Designing a minibinder for a DUF6686 family protein

The starting design is a helical minibinder of 87 residues, set against a DUF6686 family protein from Cytophagales, or possibly one domain of it.

Target sequence: MSNSLQLIEQNDFAYSAQCQKTSHLQMSFGNVSLMMTPKEFSLLKKHVQDTLINIKDIRCPHCRDIFIKTSVTNMSFLFSYDELCHMHDIMVNTLTMLEVQSILDKKE

Starting binder: SAEERAEEVVREVKEKYPSLSKSEKIEAFRIAFLRTFPREAREALEEIFELVEKDPDAALAKLEELQKENPGYRRHLALFKAFVRSN

The two are predicted to dock like this:
């Protein structure tokens, strides 16, 4: 089970991994672990990206005051600006690397 | 920093496929970036990719113009800058 997950990216806040058998993506931060299809991961990344783009004034970048809604009714994640930036960075790098590797695997 | 991590990511991918040509790796990065970037940036990104091998400095200049026109995309562009500089 654990040997089927391949670590892809990590930083001080979060990490990402992929299950080689199902291609599902895991993203973990704090005491949270999300297992998502690649499509769900891409949608969450876009949501995070749109949230960051709309933040115009960063008065307290370490204060947890940014809500990211989940698919579960009445549940949201609460991030600081810095944490959300780290999360976005992991997600962008993960998706880009997976796309590059998918393309290169086909040419090999 | 975000720039340092982006450079590391590009290097790791290039090292995983040593038998593939520079052009094949550039094409893979081109496709991947076009799929992950917003639609409105697509034409500018394609122009930059046509310059990456021939004139990397011109490619970087156009990328910096894109960044100035789209300041909300600054983080998305760090990986792209690292890719352009690595060629």
């Amino acid at each position: 089970m654990s040997n089927s997950l391949q670590l892809i990216e990590q930083n001080d806040f979060a990490y990402s991994a992929q299950c080689q058998k199902t291609s599902h993506l895991q993203m973990s931060f704090g005491n949270v672990s999300l297992m998502m299809t690649p499509k769900e991961f891409s949608l969450l990344k876009k949501h995070v990206q749109d949230t960051l783009i709309n933040i115009k004034d960063i008065r307290c970048p370490h204060c947890r005051d940014i809500f990211i809604k989940t698919s579960v009714t009445n549940m949201s994640f609460l991030f600081s600006y810095d944490e959300l930036c780290h999360m976005h960075d992991i997600m962008v790098n993960t998706l880009t690397m997976l796309e590059v590797q998918s393309i290169l695997d086909k040419k090999e | 920093s975000a720039e340092e991590r982006a450079e590391e990511v590009v290097r790791e991918v290039k090292e995983k496929y040593p038998s593939l040509s520079k052009s094949e790796k550039i094409e893979a990065f081109r496709i991947a970036f076009l799929r992950t970037f917003p639609r409105e940036a697509r034409e500018a990104l394609e122009e930059i990719f046509e310059l990456v091998e021939k004139d990397p400095d011109a490619a970087l200049a156009k990328l910096e113009e894109l960044q100035k026109e789209n300041p909300g995309y600054r983080r998305h562009l760090a990986l792209f800058k690292a890719f352009v500089r690595s060629n």

The binder's second helix lies along the target helix that carries Thr96, Val100, Ile103 and Leu104. Its first helix and the following loop reach target Glu9, Met97 and Gln101, while its fifth helix meets target Cys85, Asp89 and Thr96. All structures and outcomes here are computed, and none has been confirmed by experiment. Each candidate is made from the current lead, the best design so far, and compared with it.

1. What happens on changing threonine 36 to isoleucine in the second helix? Result: predicted binding is about the same, and the lead stays. Thr36 only grazes target Lys45, Leu95 and Thr96, whereas isoleucine rests against Leu95. Binder Tyr17 loses its hydrogen bond to the target's Gln101 backbone, perhaps offsetting that gain.

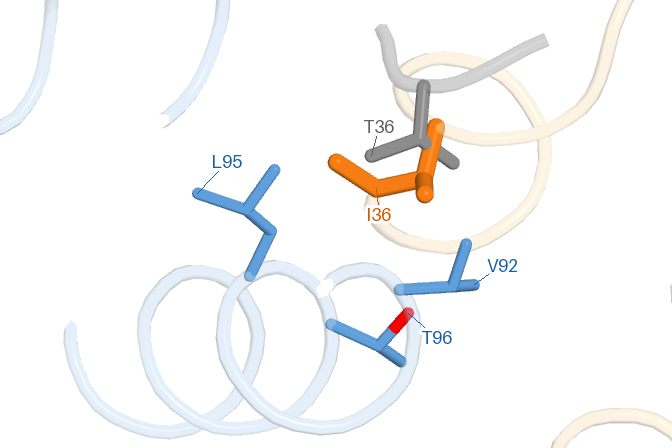
Threonine 36 to isoleucine near target Val92, Leu95 and Thr96, with the old side chain gray, the new one orange and target residues blue. Here and below, any dashes link polar atoms that lie close in one sampled model; the text counts only contacts that most of the models share.

2. What about tyrosine 17 to asparagine, in the loop after the first helix? Result: this is a poorer predicted binder. Tyrosine lies against target Leu104, Asp105 and Glu108, and hydrogen bonds to Asp105 and the Gln101 backbone. Asparagine keeps only Leu104, probably being too short to span the site.

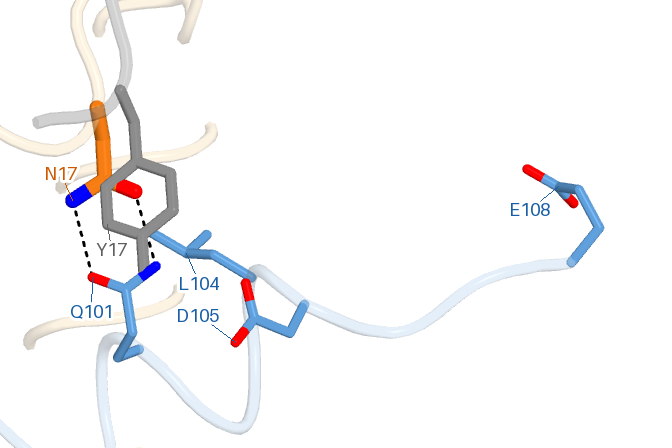
Tyrosine 17 to asparagine beside target Gln101, Leu104, Asp105 and Glu108.

3. How do arginine 5 to isoleucine, tyrosine 17 to tryptophan and leucine 79 to isoleucine fare together? Result: the candidate is a far poorer predicted binder, with no reliable placement on the target. The mutations remove Arg5's salt bridge to target Glu9 and Tyr17's hydroxyl, and reshape a contact with target Thr96. Their separate effects are unknown.

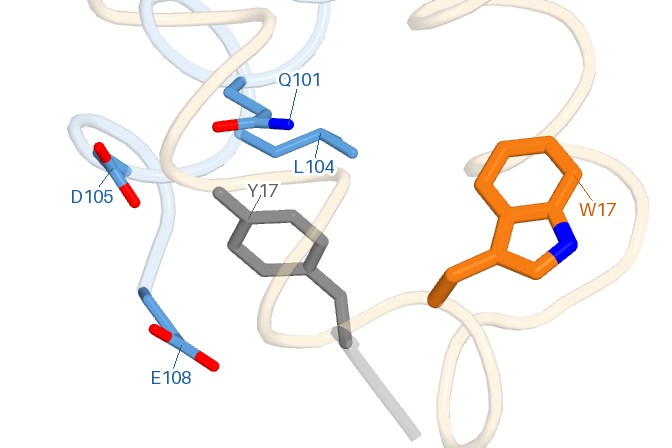
Tyrosine 17 to tryptophan, overlaid on the earlier pose, with target Gln101, Leu104, Asp105 and Glu108.

4. What does alanine 28 to isoleucine do in the second helix? Result: it makes a far poorer predicted binder. Alanine sits against target Ile103 and Leu104, and with isoleucine no dependable complex emerges. A branched side chain probably crowds the two helices apart.

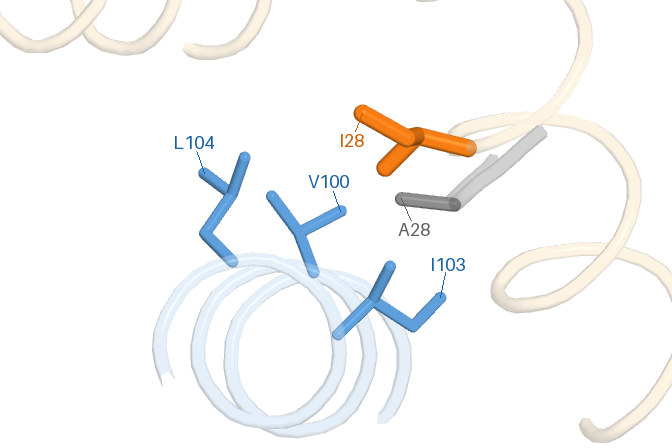
Alanine 28 to isoleucine beside target Val100, Ile103 and Leu104.

5. And alanine 28 to arginine? Result: this too is a far poorer predicted binder, with its position on the target uncertain. Arginine brings length and charge to alanine's nonpolar spot against target Ile103 and Leu104. Bulk is the likely problem shared with isoleucine.

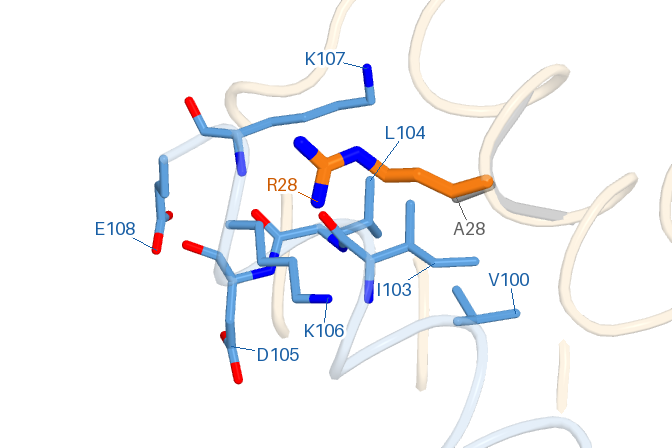
Alanine 28 to arginine, overlaid on the earlier pose, near target Val100, Ile103, Leu104 and Lys107.

6. What comes of combining lysine 25 to methionine, arginine 75 to methionine and leucine 79 to arginine? Result: a poorer predicted binder. In the second helix, Met25 loosens the contact with target Leu104. In the fifth, Met75 gives up target Cys85 but hydrogen bonds through its backbone to Asp89, while Arg79 leaves target Thr96 for Met97 and a salt bridge with Glu9. The cost cannot be assigned to one mutation.

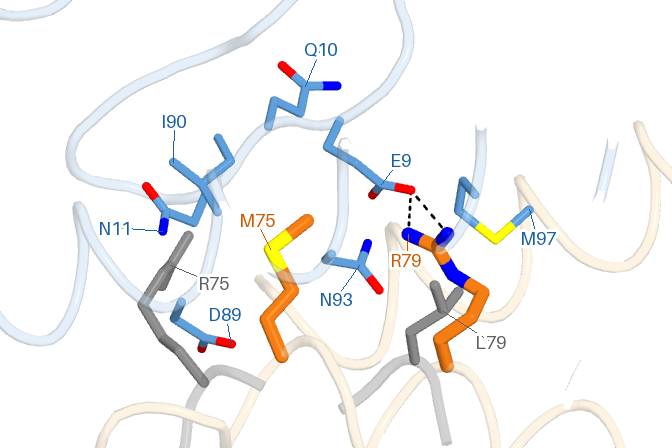
Arginine 75 to methionine and leucine 79 to arginine, with the old binder overlaid on the new pose, near target Glu9, Asp89 and Met97.

7. How does valine 9 to serine fare in the first helix? Result: it is a better predicted binder and becomes the current lead. Valine leans on target Met97, whereas serine hydrogen bonds to Glu9 and the Ile8 backbone. A small hydroxyl seems to suit this target strand's polar groups. Binder Ala32 and Thr36 also settle against target Thr96 and Leu95, respectively.

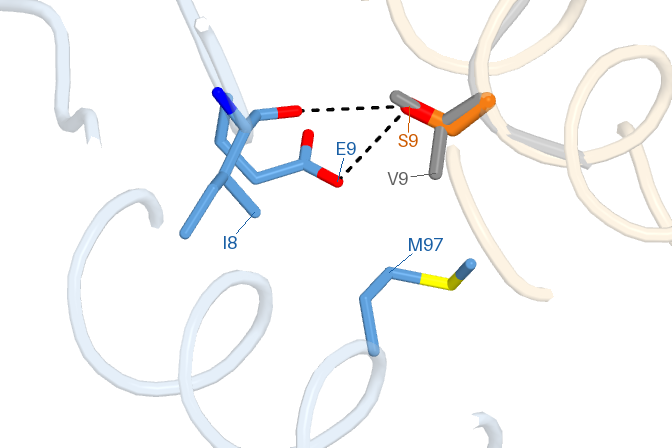
Valine 9 to serine, with the old binder overlaid on the new pose, beside target Ile8, Glu9 and Met97.

8. What about lysine 16 to tyrosine, also in the first helix? Result: the candidate is a poorer predicted binder. Lysine hydrogen bonds to target Gln101, but tyrosine merely brushes Gln6 and Glu108. The rigid ring may be unable to follow lysine's flexible reach.

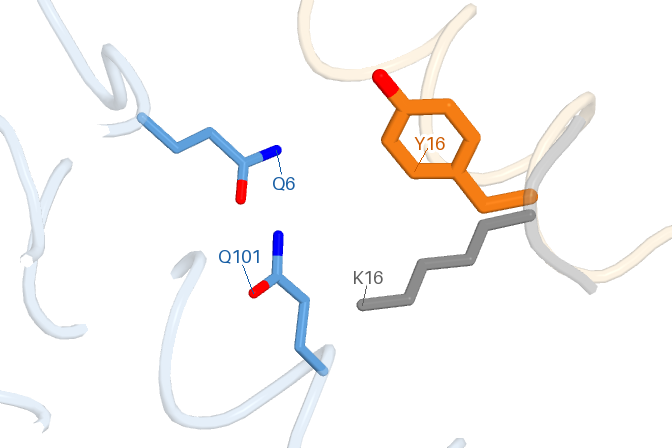
Lysine 16 to tyrosine near target Gln6 and Gln101.

9. What does tyrosine 17 to asparagine do with Ser9 in place? Result: it gives a far poorer predicted binder. Asparagine touches target Leu104 and hydrogen bonds to Gln101, but loses Asp105, Glu108 and the bond to the Gln101 backbone. Binder Arg5 also loses its hold on target Leu7 and Glu9. Again, tyrosine's reach seems to matter.

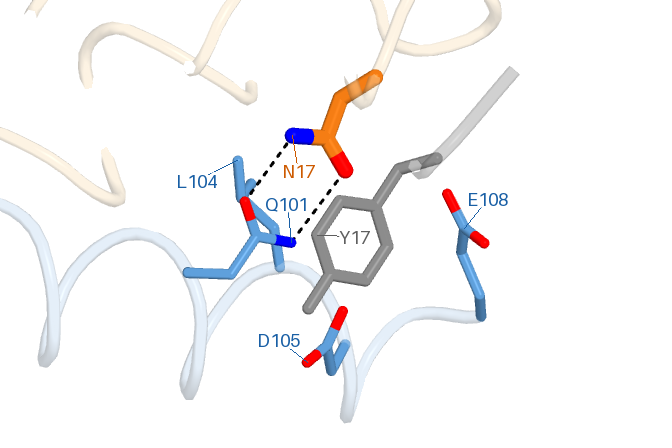
Tyrosine 17 to asparagine with target Gln101, Leu104, Asp105 and Glu108.

10. What follows from phenylalanine 29 to leucine in the second helix? Result: a poorer predicted binder. The ring covers target Met97 and Val100, while leucine hardly reaches Val100, suggesting that this nonpolar patch needs the larger side chain. Binder Arg5 again slips from target Leu7 and Glu9.

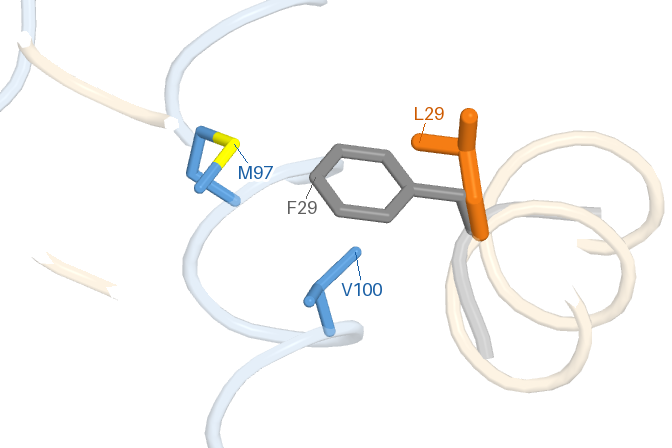
Phenylalanine 29 to leucine beside target Met97 and Val100.

11. How about phenylalanine 37 to tryptophan, in the loop after the second helix? Result: predicted binding is essentially unchanged, so the lead stands. Either ring rests on target Val92, and the larger one finds no new partner.

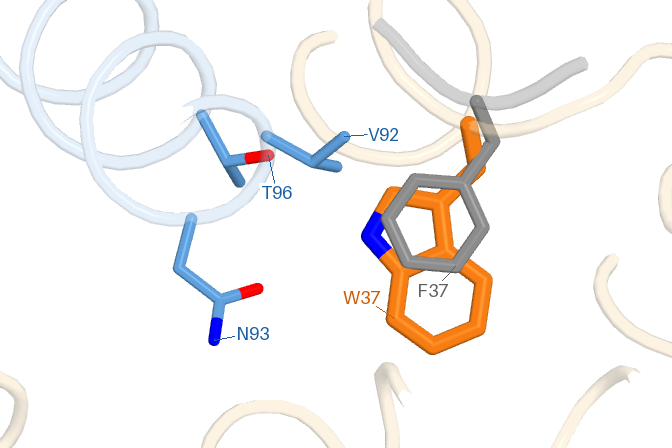
Phenylalanine 37 to tryptophan near target Val92, Asn93 and Thr96.

12. What if the second helix takes lysine 25 to glutamine, alanine 28 to serine and alanine 32 to asparagine? Result: this is a far poorer predicted binder, with no trustworthy docking position. In the lead, Lys25 meets target Leu104, Ala28 meets Ile103 and Leu104, and Ala32 meets Thr96, Glu99 and Val100. Burying polar groups where the alanines sit could be costly, though no mutation is isolated.

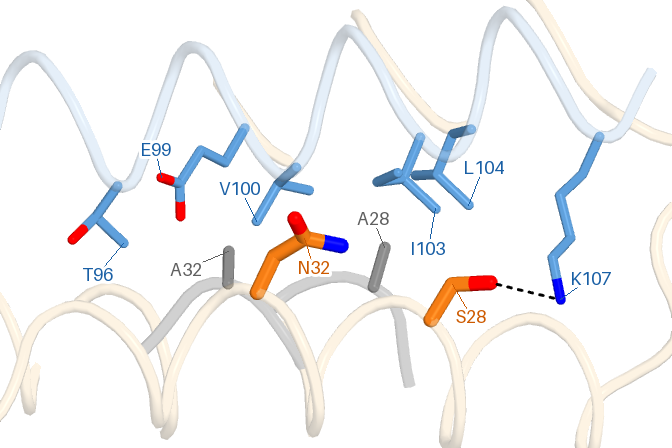
Alanine 32 to asparagine and alanine 28 to serine along target Thr96, Glu99, Val100, Ile103 and Leu104.

13. What happens with tyrosine 17 to leucine? Result: the candidate is a far poorer predicted binder and cannot be placed with confidence. Leucine's side chain cannot make tyrosine's hydrogen bonds to target Gln101 and Asp105. Together with asparagine, this suggests a need for both ring and hydroxyl.

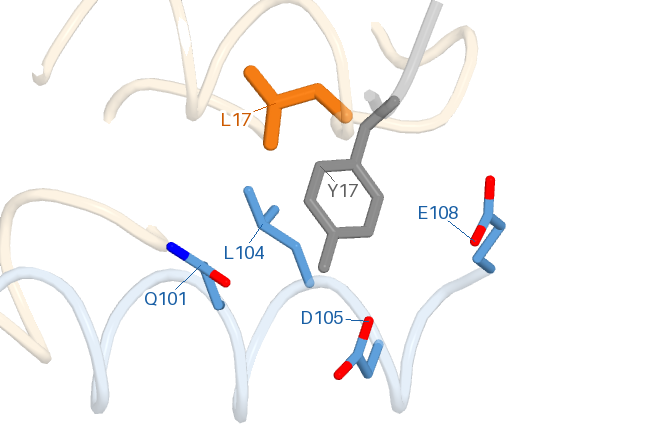
Tyrosine 17 to leucine, overlaid on the earlier pose, with target Gln101, Leu104, Asp105 and Glu108.

14. What does glycine 72 to leucine do in the loop before the fifth helix? Result: it yields a better predicted binder, which takes over as the current lead. Glycine has no lasting target contact, while leucine reaches target Leu52 and Ile53. Covering this nonpolar patch probably explains the gain. Binder His76 also comes against target His88.

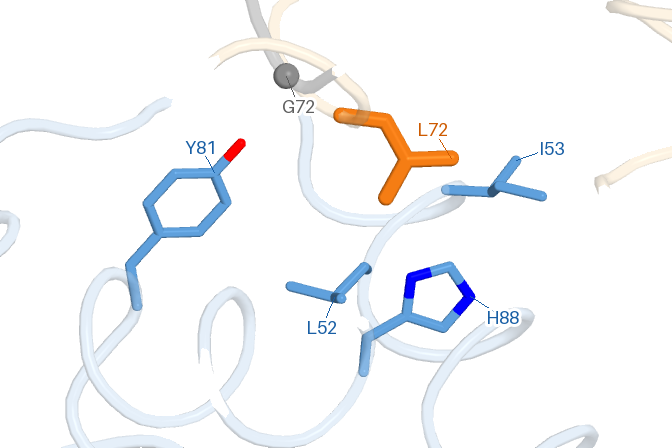
Glycine 72 to leucine near target Leu52, Ile53, Tyr81 and His88.

15. What about leucine 45 to isoleucine in the third helix? Result: predicted binding stays level, and the mutation is not kept. Neither side chain makes steady contact with the target. Binder His76 stops resting on target His88, at no evident cost.

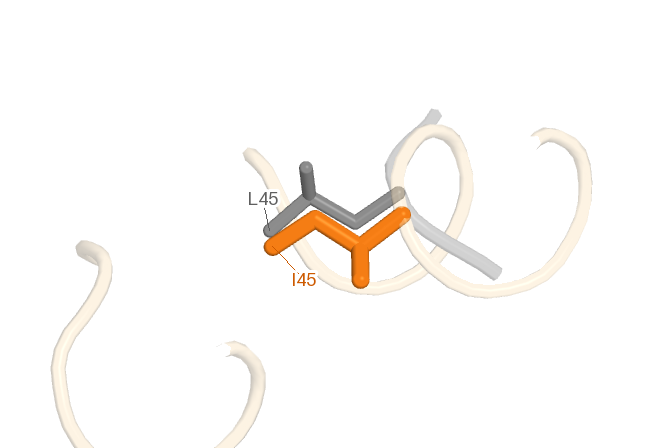
Leucine 45 to isoleucine, with no target residue close enough to draw.

16. How do glutamate 24 to glutamine, threonine 36 to serine and leucine 79 to methionine fare together? Result: the candidate is a comparable predicted binder, and the lead remains. Gln24 sits more firmly on target Lys107. Ser36 gives up threonine's contact with target Leu95 and its hydrogen bonds to Lys45 and Thr96. Met79 keeps target Asn93 and Met97 but loses Thr96. New hydrogen bonds, from binder Lys16 to target Gln101 and binder Tyr73 to target Gln49, may compensate.

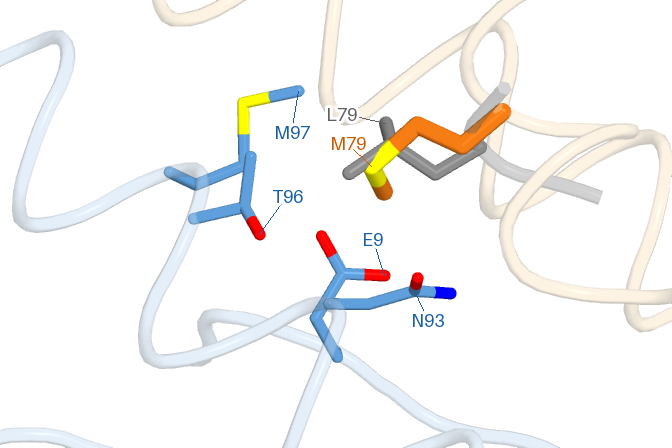
Leucine 79 to methionine near target Glu9, Asn93, Thr96 and Met97.

17. What comes of histidine 76 to tyrosine in the fifth helix? Result: predicted binding is much the same, leaving the lead in place. Histidine touches target His88 and Asp89 and hydrogen bonds to His88. Tyrosine lies against target His88 and Val92, with its backbone bonding to Asp89, in an apparently even trade.

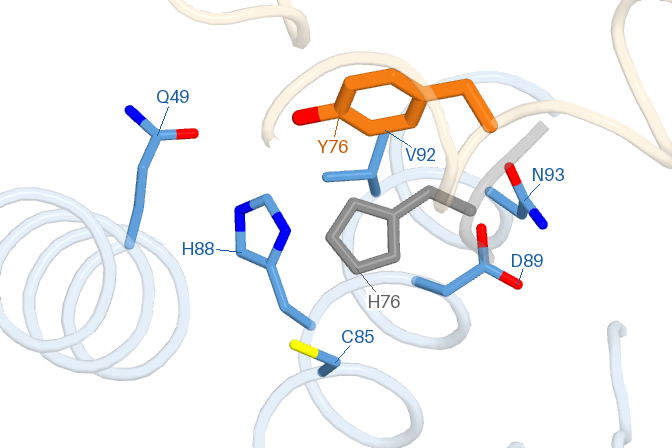
Histidine 76 to tyrosine near target His88, Asp89 and Val92.

18. What about lysine 16 to arginine, glutamate 46 to aspartate and arginine 75 to serine together? Result: this is a better predicted binder, and all three mutations pass into the current lead. Arg16 hydrogen bonds to target Gln101, which Lys16 by now only skims. Ser75 trades arginine's contact with target His86 for contact with Asp89 and a hydrogen bond to Asn93. Position 46, in the third helix, stays off the interface. Binder Leu72 and Tyr73 gain hydrogen bonds to target His88 and Gln49, respectively. These polar contacts plausibly help, but no single mutation can be credited.

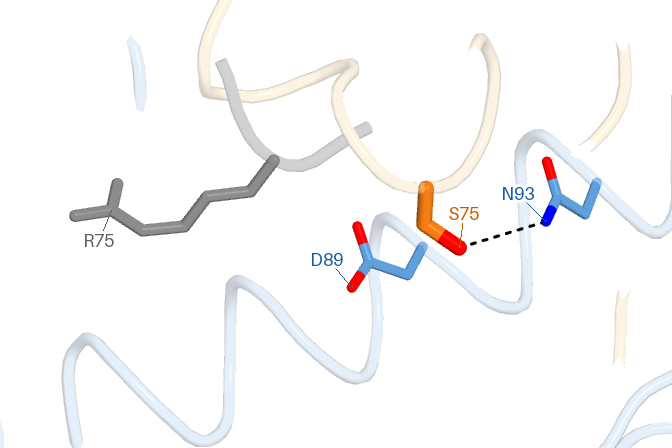
Arginine 75 to serine, with the old binder overlaid on the new pose, beside target Asp89 and Asn93.

19. What does threonine 36 to isoleucine do in this setting? Result: it gives a poorer predicted binder and is set aside. Both residues touch target Leu95 and Thr96. Isoleucine adds Val92 but loses a hydrogen bond to Thr96 that threonine lacks in the starting design. That may explain the difference from candidate 1, although candidate 16 also loses this bond, amid other changes, without an overall cost.

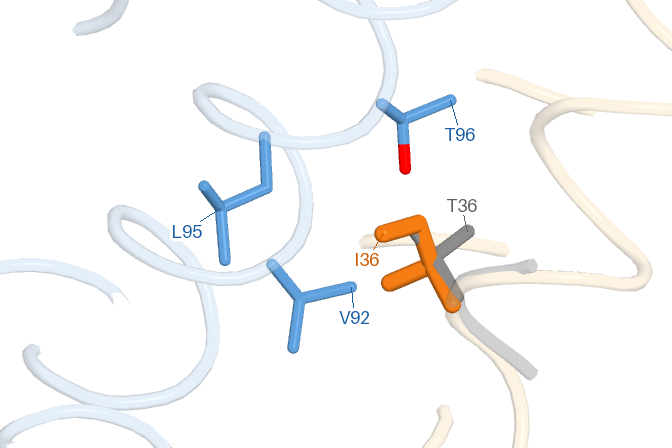
Threonine 36 to isoleucine beside target Val92, Leu95 and Thr96.

The best design overall is candidate 18, a far better predicted binder than the start, with a confidently modelled interface. It carries valine 9 to serine, lysine 16 to arginine, glutamate 46 to aspartate, glycine 72 to leucine and arginine 75 to serine.

Final binder: SAEERAEESVREVKERYPSLSKSEKIEAFRIAFLRTFPREAREALDEIFELVEKDPDAALAKLEELQKENPLYRSHLALFKAFVRSN

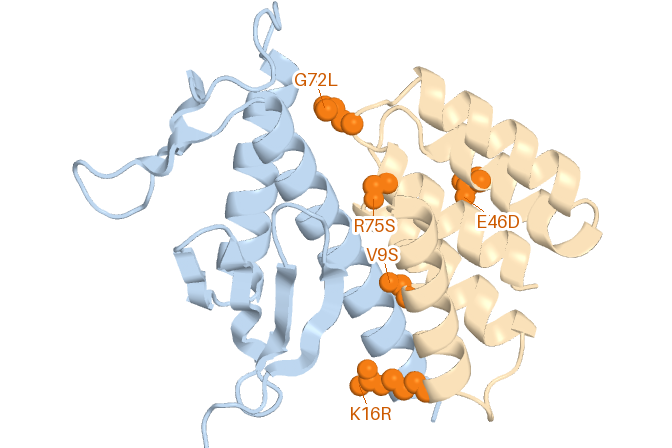
The whole final complex, with the target pale blue, the binder pale orange and side chains that differ from the start as orange spheres.

For this target, the predictions favor a close, largely nonpolar fit along its helix from Thr96 to Leu104. The binder supplies this with small alanines at 28 and 32 and a phenylalanine at 29 over target Met97 and Val100. Alongside, binder Arg35 forms a salt bridge with target Glu99, and binder Thr36 hydrogen bonds to target Thr96. Binder position 17 favors tyrosine, which covers target Leu104 while bonding to Gln101 and Asp105.

Around that core, the predictions favor a small hydroxyl at binder position 9 for target Glu9 and a nonpolar side chain at 72 for target Leu52. A long hydrogen bond donor at 16 for target Gln101 and serine at 75 for target Asn93 also fit, though Arg16 and Ser75 are tested only as part of a group. The predictions argue against bulk at binder position 28, shorter side chains at 17 or 29, tyrosine at 16, isoleucine at 36 in the final setting and, less certainly, polar replacements for the two alanines.